# A nanobody against a DUF1285 domain-containing protein

## The sequences and the site

Target, a DUF1285 domain-containing protein or one domain of it: MNQVDALKRLYDQLEGRRAYPVEQWDPPFCGDMDIRIDGDGRWWYRENPIDRPELVRLFAAILKREGHDYMLVTPVEKVRIQVKDVPFVFTRYRILEDQGLTWLALETETGDNVVVSAEHPIELRQRAGESVELPYVEVRNNLWGVPGRALYYRLIEECLVERALPGQGLVWGVQSGGEFYPLSRQVSSG

Starting nanobody (VHH): QVQLQESGGGLVQAGDSLRLSCAASGRTLSTYAMGWFRQAPGKEREFVAASNWLTDYADSVKGRFTISRNNAKNTVYLQMNSLKPEDTAVYYCVATRHSLLSLFGGEEDYDYWGQGTQVTVSS

The predicted pose of the binder on its target:
Amino acid sequence: MNQVDALKRLYDQLEGRRAYPVEQWDPPFCGDMDIRIDGDGRWWYRENPIDRPELVRLFAAILKREGHDYMLVTPVEKVRIQVKDVPFVFTRYRILEDQGLTWLALETETGDNVVVSAEHPIELRQRAGESVELPYVEVRNNLWGVPGRALYYRLIEECLVERALPGQGLVWGVQSGGEFYPLSRQVSSG
Amino acid sequence: QVQLQESGGGLVQAGDSLRLSCAASGRTLSTYAMGWFRQAPGKEREFVAASNWLTDYADSVKGRFTISRNNAKNTVYLQMNSLKPEDTAVYYCVATRHSLLSLFGGEEDYDYWGQGTQVTVSS
């Protein structure tokens, strides 16, 4: 079975209009802009939260990763911003079906959709000061997201699959496209 | 140096339409954000609309005003429909090379300002 064809059909079921071809634009770098995305995924300009949801959705749509830097890119300029952890927070999920398989789709607060798959697997990472690893997913082009607390617990309540893994005992995770993805793994306190 | 000149202001009745124009000179502004602020008597200047590769509007004018531009003529327009007495103000054309800053709608984010054109809407 060709996962590329399946993924195309799955994304057709989602309202996932990625509106801007930021990878095709090559504007001049115009320096740093005092915009930051904090550890909870909130957007700030200088000392104030950006409390216009439509503006935050626009900025999220023109975000681009260049090496270690995060850029907001338009056809005429690009500027560097700061990101504490990852730029995206998943707040919703959908279960999609295609040819007998079920797939987990995650939606960011800012309107991006990603289908959990071999191309976008769940990767467990430890955040500083936490004793467990959390599930991270690449949304696009080295831009990553993590579930918000409410979504994380909804996934456990509604989508949980337990598997006995060699050397690990029972592991909690989710199924997507016939594959099992762990949602957490206990680590030592740092 | 950039110079901005507004035109098209005047006295109209509530419910009427009016189109403002702003011609830019000194350099081509095709990559600049251009827009409009207004100032009613005794009030602070407020953002009205901006155009770049996107458009943005103040809540008070959404659905009634439309910004557009003609890059070949180096001109930006503000079509104002369903005018109300509270739209009475001096309207200023503005521009900045910092297109992303224009999206916040602060007057300090615009480098160039026109002299203004009066719009008066009678009841």

Numbering runs sequentially along each chain, without an antibody scheme. Every structure and outcome here is computed, and none has been confirmed by experiment.

The target site combines helical residues (Leu55, Leu58, Phe59, Ile62), strand residues (Ile35, Tyr45, Leu72, Glu77, Val79) and loop residues (including Tyr20, Met33, Arg46, Ile50, Arg52 and Thr74 to Val76). The nanobody meets it with Thr31 in CDR1, Trp53 and Leu54 in CDR2, and Ser99, Leu100, Leu101, Leu103 and Phe104 in CDR3. Each step makes replacements in the current lead, initially the starting nanobody, and is judged against it.

## CDR3, from position 99 to 105

Step 1. When leucine 100 to lysine is applied, predicted binding weakens sharply. The binder's Leu100 rests against target Met33, Thr74, Glu77 and Val79, and its backbone hydrogen bonds to Glu77. With lysine, no reliable pose emerges. Burying a charge among mostly nonpolar neighbours probably costs more than the nearby glutamate can repay.

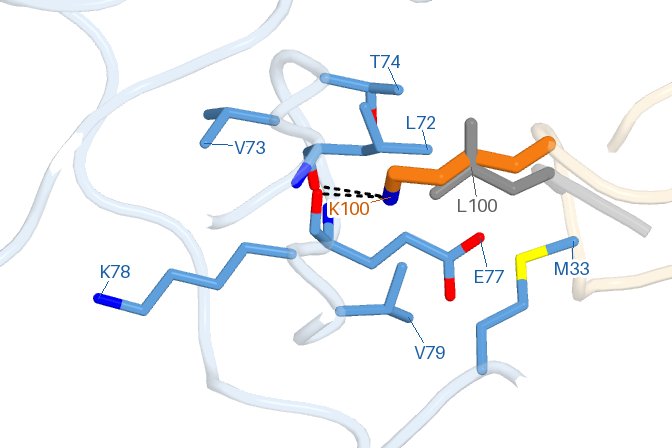
Leucine 100 to lysine beside target Met33, Thr74, Glu77 and Val79, with the old side chain gray, the new one orange and target residues blue. Throughout, dashed lines are the polar contacts of just the one model drawn; some don't hold up in repeat predictions, and the text doesn't count them.

Step 2. The glycine 105 to arginine variant is predicted to outperform the current lead by a wide margin. This CDR3 glycine has no lasting contact, whereas arginine lies against target Arg52. Two positive charges close together would ordinarily repel, but arginines can stack their flat guanidinium groups, which may be the benefit here. Arg105 is carried forward.

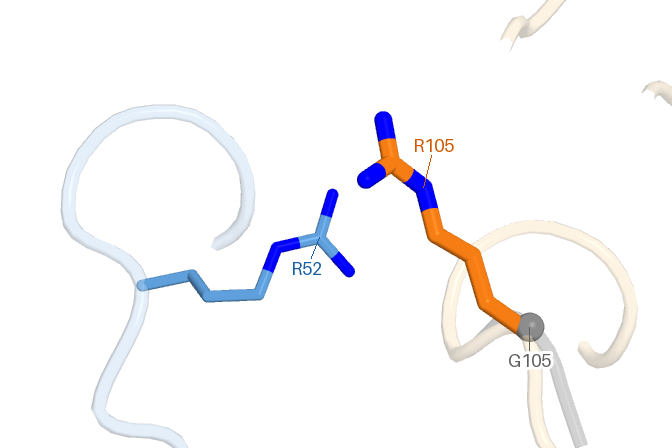
Glycine 105 to arginine, shown with target Arg52.

Step 3. In this model, serine 99 to aspartate with leucine 101 to glutamate appears to leave the binder much worse at binding. In the lead, Ser99 hydrogen bonds to target Glu77 through both side chain and backbone, and Leu101 sits on target Met33 and Tyr45. The variant cannot be placed with confidence. One acid would face another and the second would cover a nonpolar patch, so either could be responsible.

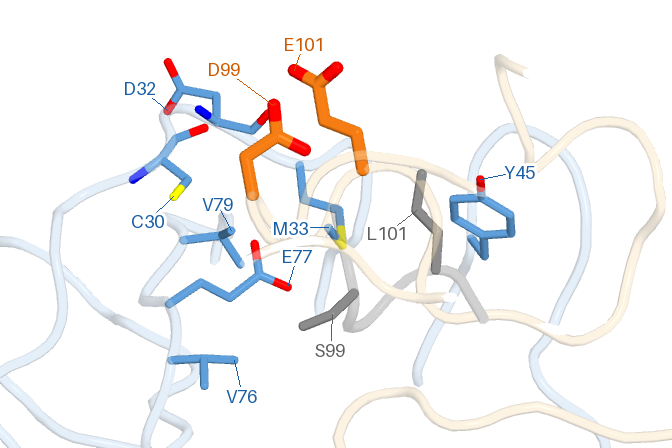
Serine 99 to aspartate and leucine 101 to glutamate, laid onto the earlier pose near target Met33, Tyr45 and Glu77.

Step 4. Here's my read on leucine 103 to threonine with phenylalanine 104 to tyrosine: probably a large loss in predicted affinity. The binder's Leu103 touches target Leu55 and Phe59, with a backbone hydrogen bond to Arg52. Its neighbour Phe104 nestles among target Ile35, Tyr45, Ile50, Leu55 and Phe59. Both replacements bring a hydroxyl into this oily region, which may be why no dependable pose remains.

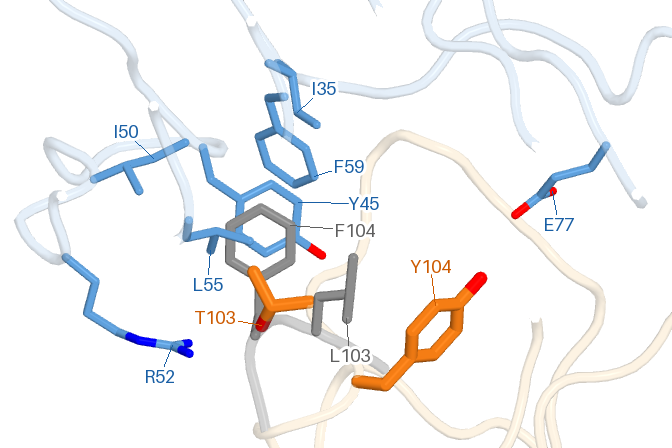
Leucine 103 to threonine and phenylalanine 104 to tyrosine, laid onto the earlier pose near target Ile35, Tyr45, Ile50, Leu55 and Phe59.

Step 5. With leucine 101 to aspartate applied, the modelled interaction becomes far weaker. Leucine's contact with target Met33 and Tyr45 gives way to an uncertain pose. An acid at this position is therefore enough by itself to upset the prediction, plausibly because the carboxylate must shed water without finding a charged partner.

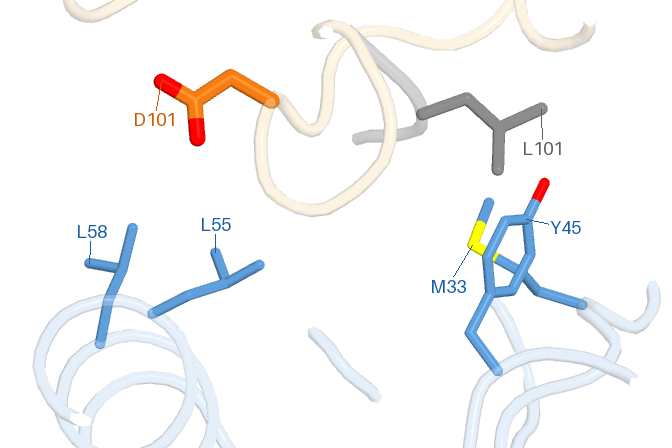
Leucine 101 to aspartate, laid onto the earlier pose near target Met33 and Tyr45.

## The helical face and the neighbouring strands

Step 6. The variant combining leucine 54 to isoleucine and leucine 100 to isoleucine outperforms the current lead in predicted binding. In CDR2, Ile54 touches target Leu58 just as leucine does. Ile100 keeps target Met33, Thr74 and Glu77, including the backbone bond, and trades Val79 for Phe59 and Leu72. The binder's Ser99 also gains a hydrogen bond to target Thr74. The contacts change mainly around position 100, but neither replacement is tested alone. Both are carried forward.

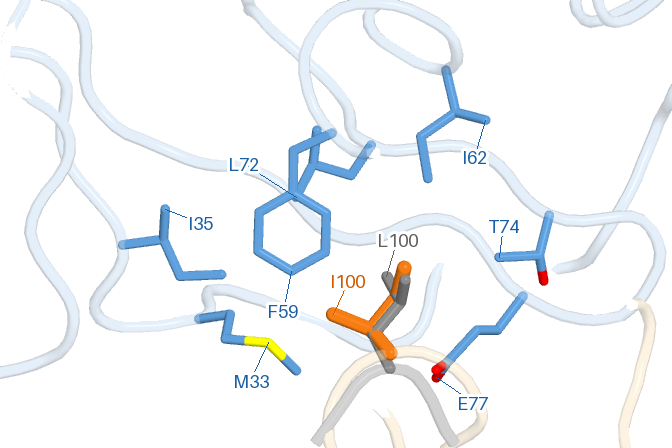
Leucine 100 to isoleucine among target Met33, Phe59, Leu72, Thr74 and Glu77.

Step 7. Arginine 105 to proline appears, in this model, to make the binder much worse at binding. Proline only grazes target Arg52, and the binder's Ile100 loses its packing against target Glu77. New salt bridges, from binder Asp56 to target Arg52 and binder Asp109 to target Arg46, do not compensate. The missing arginine contact may be the cause, and proline's constrained backbone could add to it.

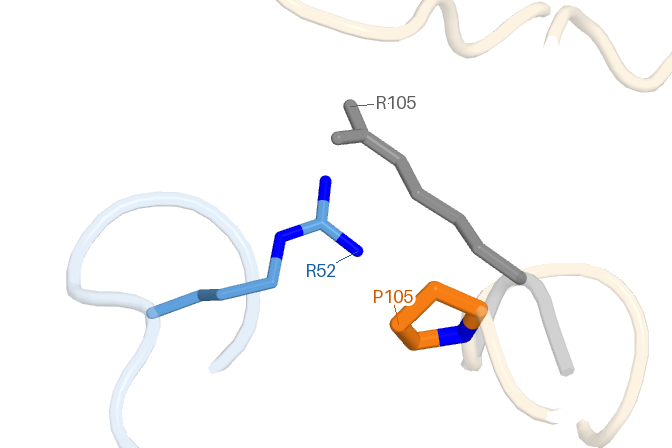
Arginine 105 to proline, shown with target Arg52.

Step 8. My read on leucine 101 to phenylalanine is a probable loss in predicted affinity. The ring meets the same target residues as leucine, Met33 and Tyr45. Binder Ile100 even adds contact with target Val79, and binder Phe104 with Met33. These contacts do not explain the decline.

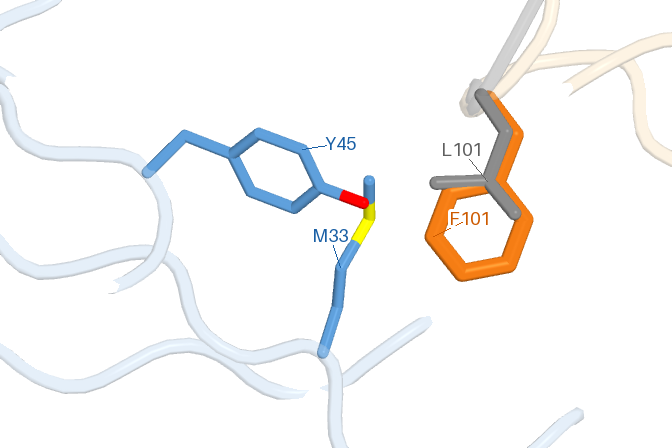
Leucine 101 to phenylalanine beside target Met33 and Tyr45.

Step 9. When leucine 103 to valine is applied, predicted binding falls steeply. Valine keeps the backbone hydrogen bond to target Arg52 and still touches Leu55 and Phe59, but misses Leu58, which leucine reaches in the current lead. Binder Trp53 also loses a contact with target Trp25. Nonpolar character alone seems insufficient here: a shorter side chain, branched next to the backbone, probably fits the helix less well.

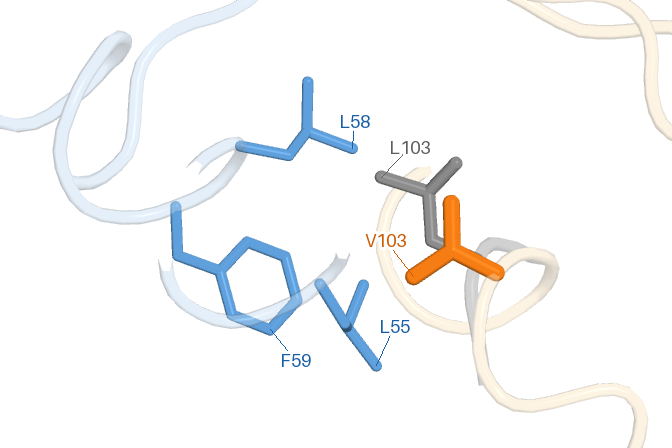
Leucine 103 to valine against target Leu55, Leu58 and Phe59.

Step 10. The variant with isoleucine 100 to leucine and arginine 105 to glycine falls far below the current lead in computed binding. Both positions return to their starting residues. Leu100 picks up target Val79 but lets go of Met33 and Phe59, and Gly105 leaves target Arg52 without its side-chain partner. A new backbone hydrogen bond from binder Phe104 to that arginine is not enough. The result agrees with steps 2 and 6 without separating the two replacements.

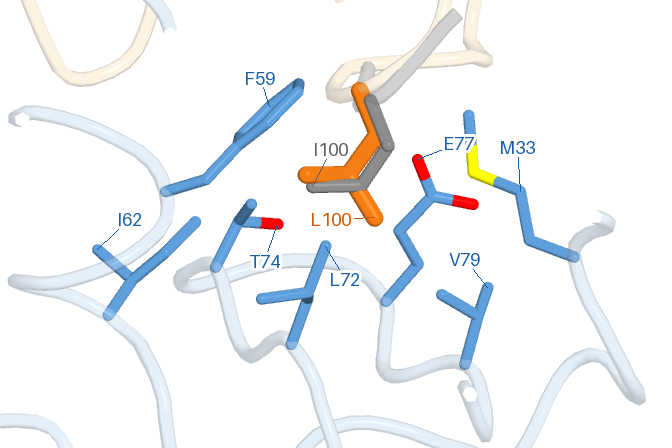
Isoleucine 100 to leucine among target Met33, Phe59, Leu72, Thr74, Glu77 and Val79.

## CDR1, CDR2 and the CDR3 side chains near Tyr45

Step 11. In this model, threonine 31 to isoleucine with leucine 101 to tyrosine leaves the binder about as good at binding as before. Ile31 loses threonine's contact with target Val76, which binder Tyr32 takes up. Tyr101 stays on target Met33 and Tyr45, while binder Ser99 and Ile100 add packing on target Thr74 and Val79, respectively. Since phenylalanine at 101 is unfavourable, offsetting effects are possible, though a ring here is evidently not ruled out. The lead is unchanged.

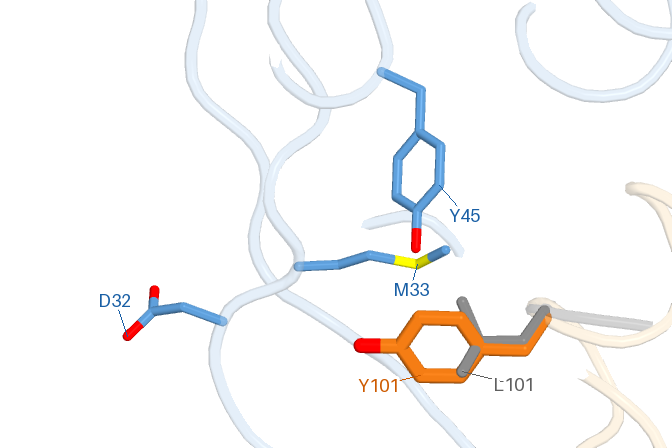
Leucine 101 to tyrosine beside target Met33 and Tyr45.

Step 12. Here's my read on isoleucine 54 to tyrosine with phenylalanine 104 to tryptophan: predicted affinity probably drops a long way. Tyr54 still touches target Leu58. Trp104 retains target Tyr45, Ile50, Leu55 and Phe59 but loses Ile35, and binder Trp53 parts from target Trp25. The larger indole may not seat as deeply as a phenyl ring, although the tyrosine could share the blame.

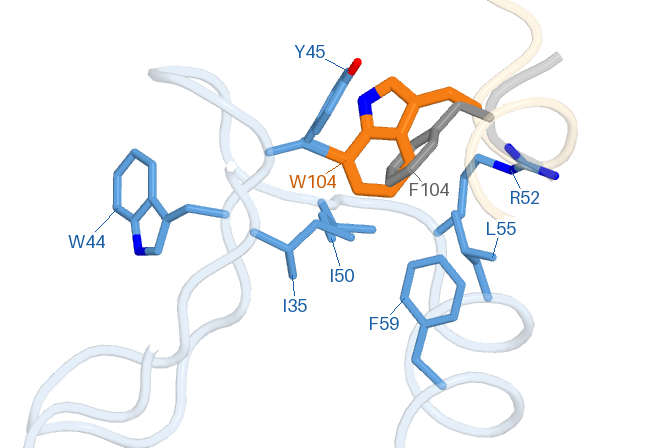
Phenylalanine 104 to tryptophan among target Ile35, Tyr45, Ile50, Leu55 and Phe59.

Step 13. Applying isoleucine 100 to tryptophan and leucine 101 to phenylalanine should weaken binding greatly, according to the prediction. Trp100 extends to target Ile62 and Val79 and still hydrogen bonds to Glu77, but no longer through its backbone. Phe101 keeps target Met33 and loses Tyr45. Elsewhere, binder Trp53 leaves target Tyr20, Ser99 loses its bond to target Thr74, and Leu103 leaves target Leu58. Two bulky neighbours seem to gain local reach at the expense of the surrounding fit.

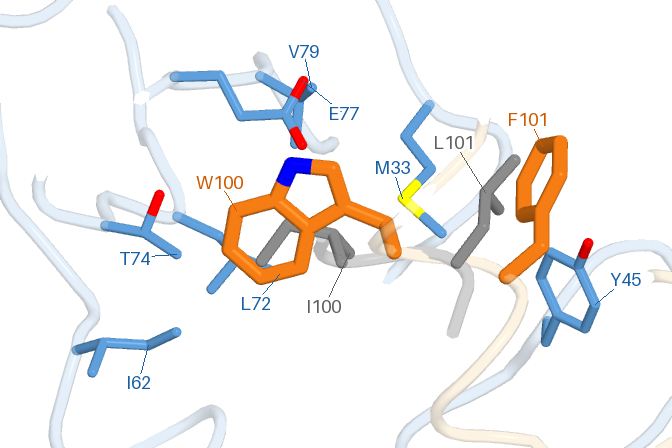
Isoleucine 100 to tryptophan and leucine 101 to phenylalanine near target Met33, Tyr45, Ile62 and Glu77.

## The flanks of CDR3

Step 14. The variant carrying serine 99 to proline and aspartate 109 to glutamate is predicted to bind better than the current lead. Pro99 gives up serine's hydrogen bonds to target Thr74 and Glu77 and instead rests on Val76 and Glu77. Asp109 hardly reaches target Tyr45, whereas the longer Glu109 lies against it, hydrogen bonds to it and forms a salt bridge with target Arg46. Binder Ile100 gains target Val79, while binder Trp53 loses target Trp25. A stiffer loop and a longer acid are both plausible contributors. Both replacements are carried forward.

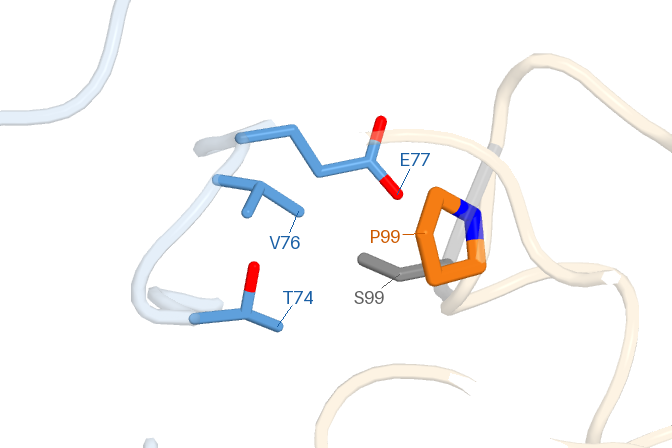
Serine 99 to proline beside target Thr74, Val76 and Glu77.

## CDR2 position 52 and the aromatic pocket

Step 15. In this model, asparagine 52 to tyrosine with phenylalanine 104 to valine appears to leave the binder worse at binding. The binder's Asn52 only brushes target Val76, while Tyr52 packs against Thr74 and Val76 and hydrogen bonds to Thr74 and Glu77. Val104, however, keeps only target Tyr45. Binder His98 loses its hydrogen bond to target Glu77, and binder Ile100 and Leu103 lose target Thr74 and Leu55, respectively. The underfilled pocket may outweigh anything the tyrosine adds.

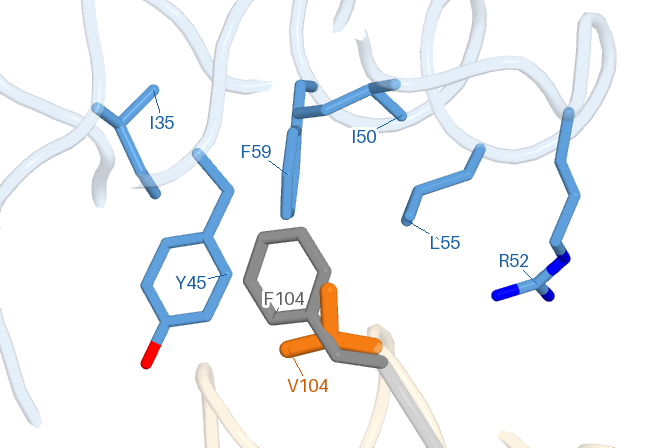
Phenylalanine 104 to valine, with target Ile35, Tyr45, Ile50, Leu55 and Phe59.

Step 16. I read asparagine 52 to serine with phenylalanine 104 to tyrosine as a probable loss in modelled affinity. The binder's Ser52 makes no stable contact. Tyr104 holds target Tyr45, Ile50 and Leu55 but loses Ile35 and Phe59, suggesting that its hydroxyl keeps the ring from settling fully. The decline is milder than in step 4, where tyrosine accompanies Thr103 in an earlier lead.

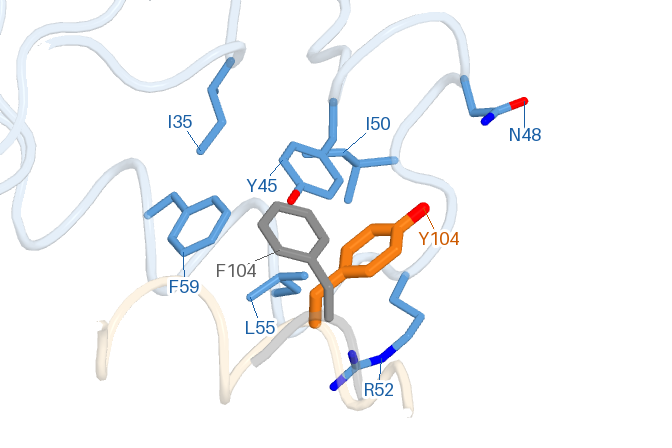
Phenylalanine 104 to tyrosine among target Ile35, Tyr45, Ile50, Leu55 and Phe59.

Step 17. When asparagine 52 to aspartate and phenylalanine 104 to arginine are applied, binding is expected to weaken severely. The nanobody shifts on the target, and Arg104 retains only a glancing contact with target Leu55. In the new pose, binder Asp52 hydrogen bonds to target Tyr45 and pairs with Arg46. Meanwhile binder Thr31, Trp53 and His98 lose target Val76, Leu58 and Glu77, respectively. Exchanging the nonpolar anchor for a charge probably frees the binder to move, though the aspartate may also pull it.

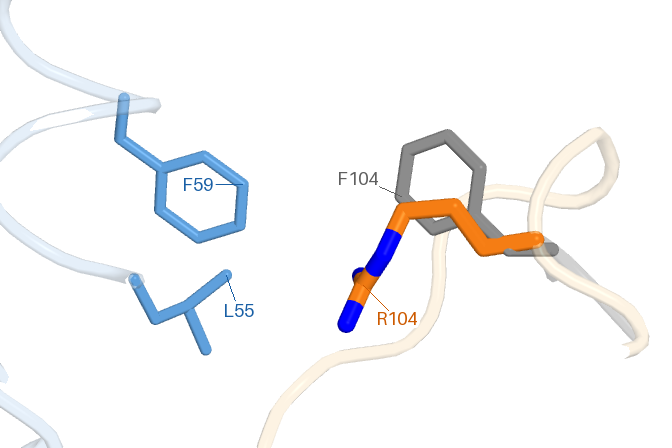
Phenylalanine 104 to arginine near target Leu55 and Phe59, with the old binder laid onto the new pose.

## The Met33 patch

Step 18. The leucine 101 to threonine variant roughly matches the current lead in predicted binding. Threonine keeps target Met33 but loses Tyr45, and binder Leu103 slips off target Leu58. Full coverage of this patch therefore seems dispensable. Loss of Leu58 contact is also tolerated here, so it is unlikely to be the whole explanation for step 9. Leu101 stays.

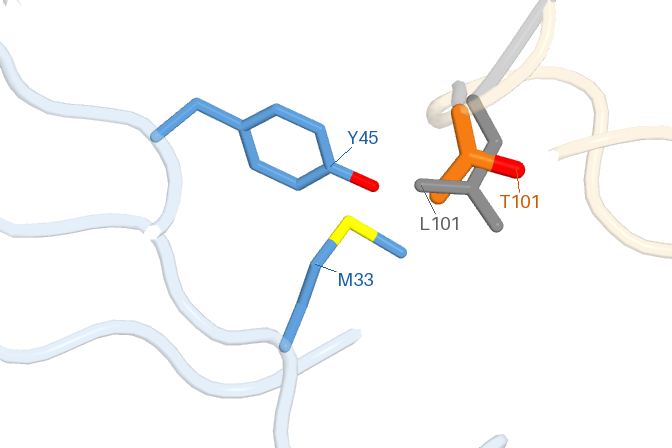
Leucine 101 to threonine beside target Met33 and Tyr45.

## What the target wants

The best design is the lead from step 14, which differs from the start by Ile54, Pro99, Ile100, Arg105 and Glu109. It is predicted to bind far better than the starting nanobody, with a confidently modelled interface.

Its sequence: QVQLQESGGGLVQAGDSLRLSCAASGRTLSTYAMGWFRQAPGKEREFVAASNWITDYADSVKGRFTISRNNAKNTVYLQMNSLKPEDTAVYYCVATRHPILSLFRGEEEYDYWGQGTQVTVSS

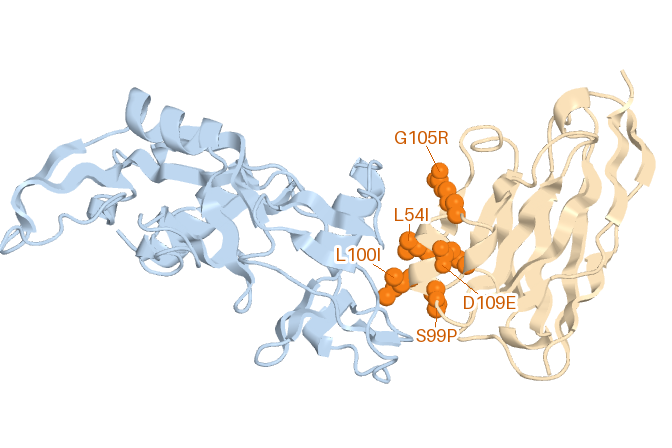
The whole final complex, with the target pale blue, the binder pale orange and side chains that differ from the start as orange spheres.

The predictions favor a closely fitted nonpolar core in CDR3. Binder position 100 suits a medium aliphatic side chain such as isoleucine, lying among target Met33, Phe59 and Leu72 with its backbone bonded to Glu77. Position 103 prefers leucine against the target helix, where even valine is costly. Position 104 appears to want phenylalanine in the pocket of target Ile35, Tyr45, Ile50, Leu55 and Phe59. Every variant replacing it fares worse, although each carries a second replacement. Position 101 is more forgiving: leucine and threonine both serve, while aromatic rings give mixed results.

Around that core, the predictions favor arginine at binder position 105 against target Arg52, despite the like charges. They also favor Pro99 together with Glu109, the latter reaching target Tyr45 and Arg46. In CDR2, Trp53 spans target Tyr20, Leu58, Ile62, Thr74 and Pro75 but is never varied, and Ile54 rests on target Leu58.

The changes to avoid, on these predictions, are lysine at 100, acids at 101, glycine or proline at 105, and probably charge at 104 or extra bulk at 100 and 104. New salt bridges and hydrogen bonds at the rim do not rescue designs that disturb the core.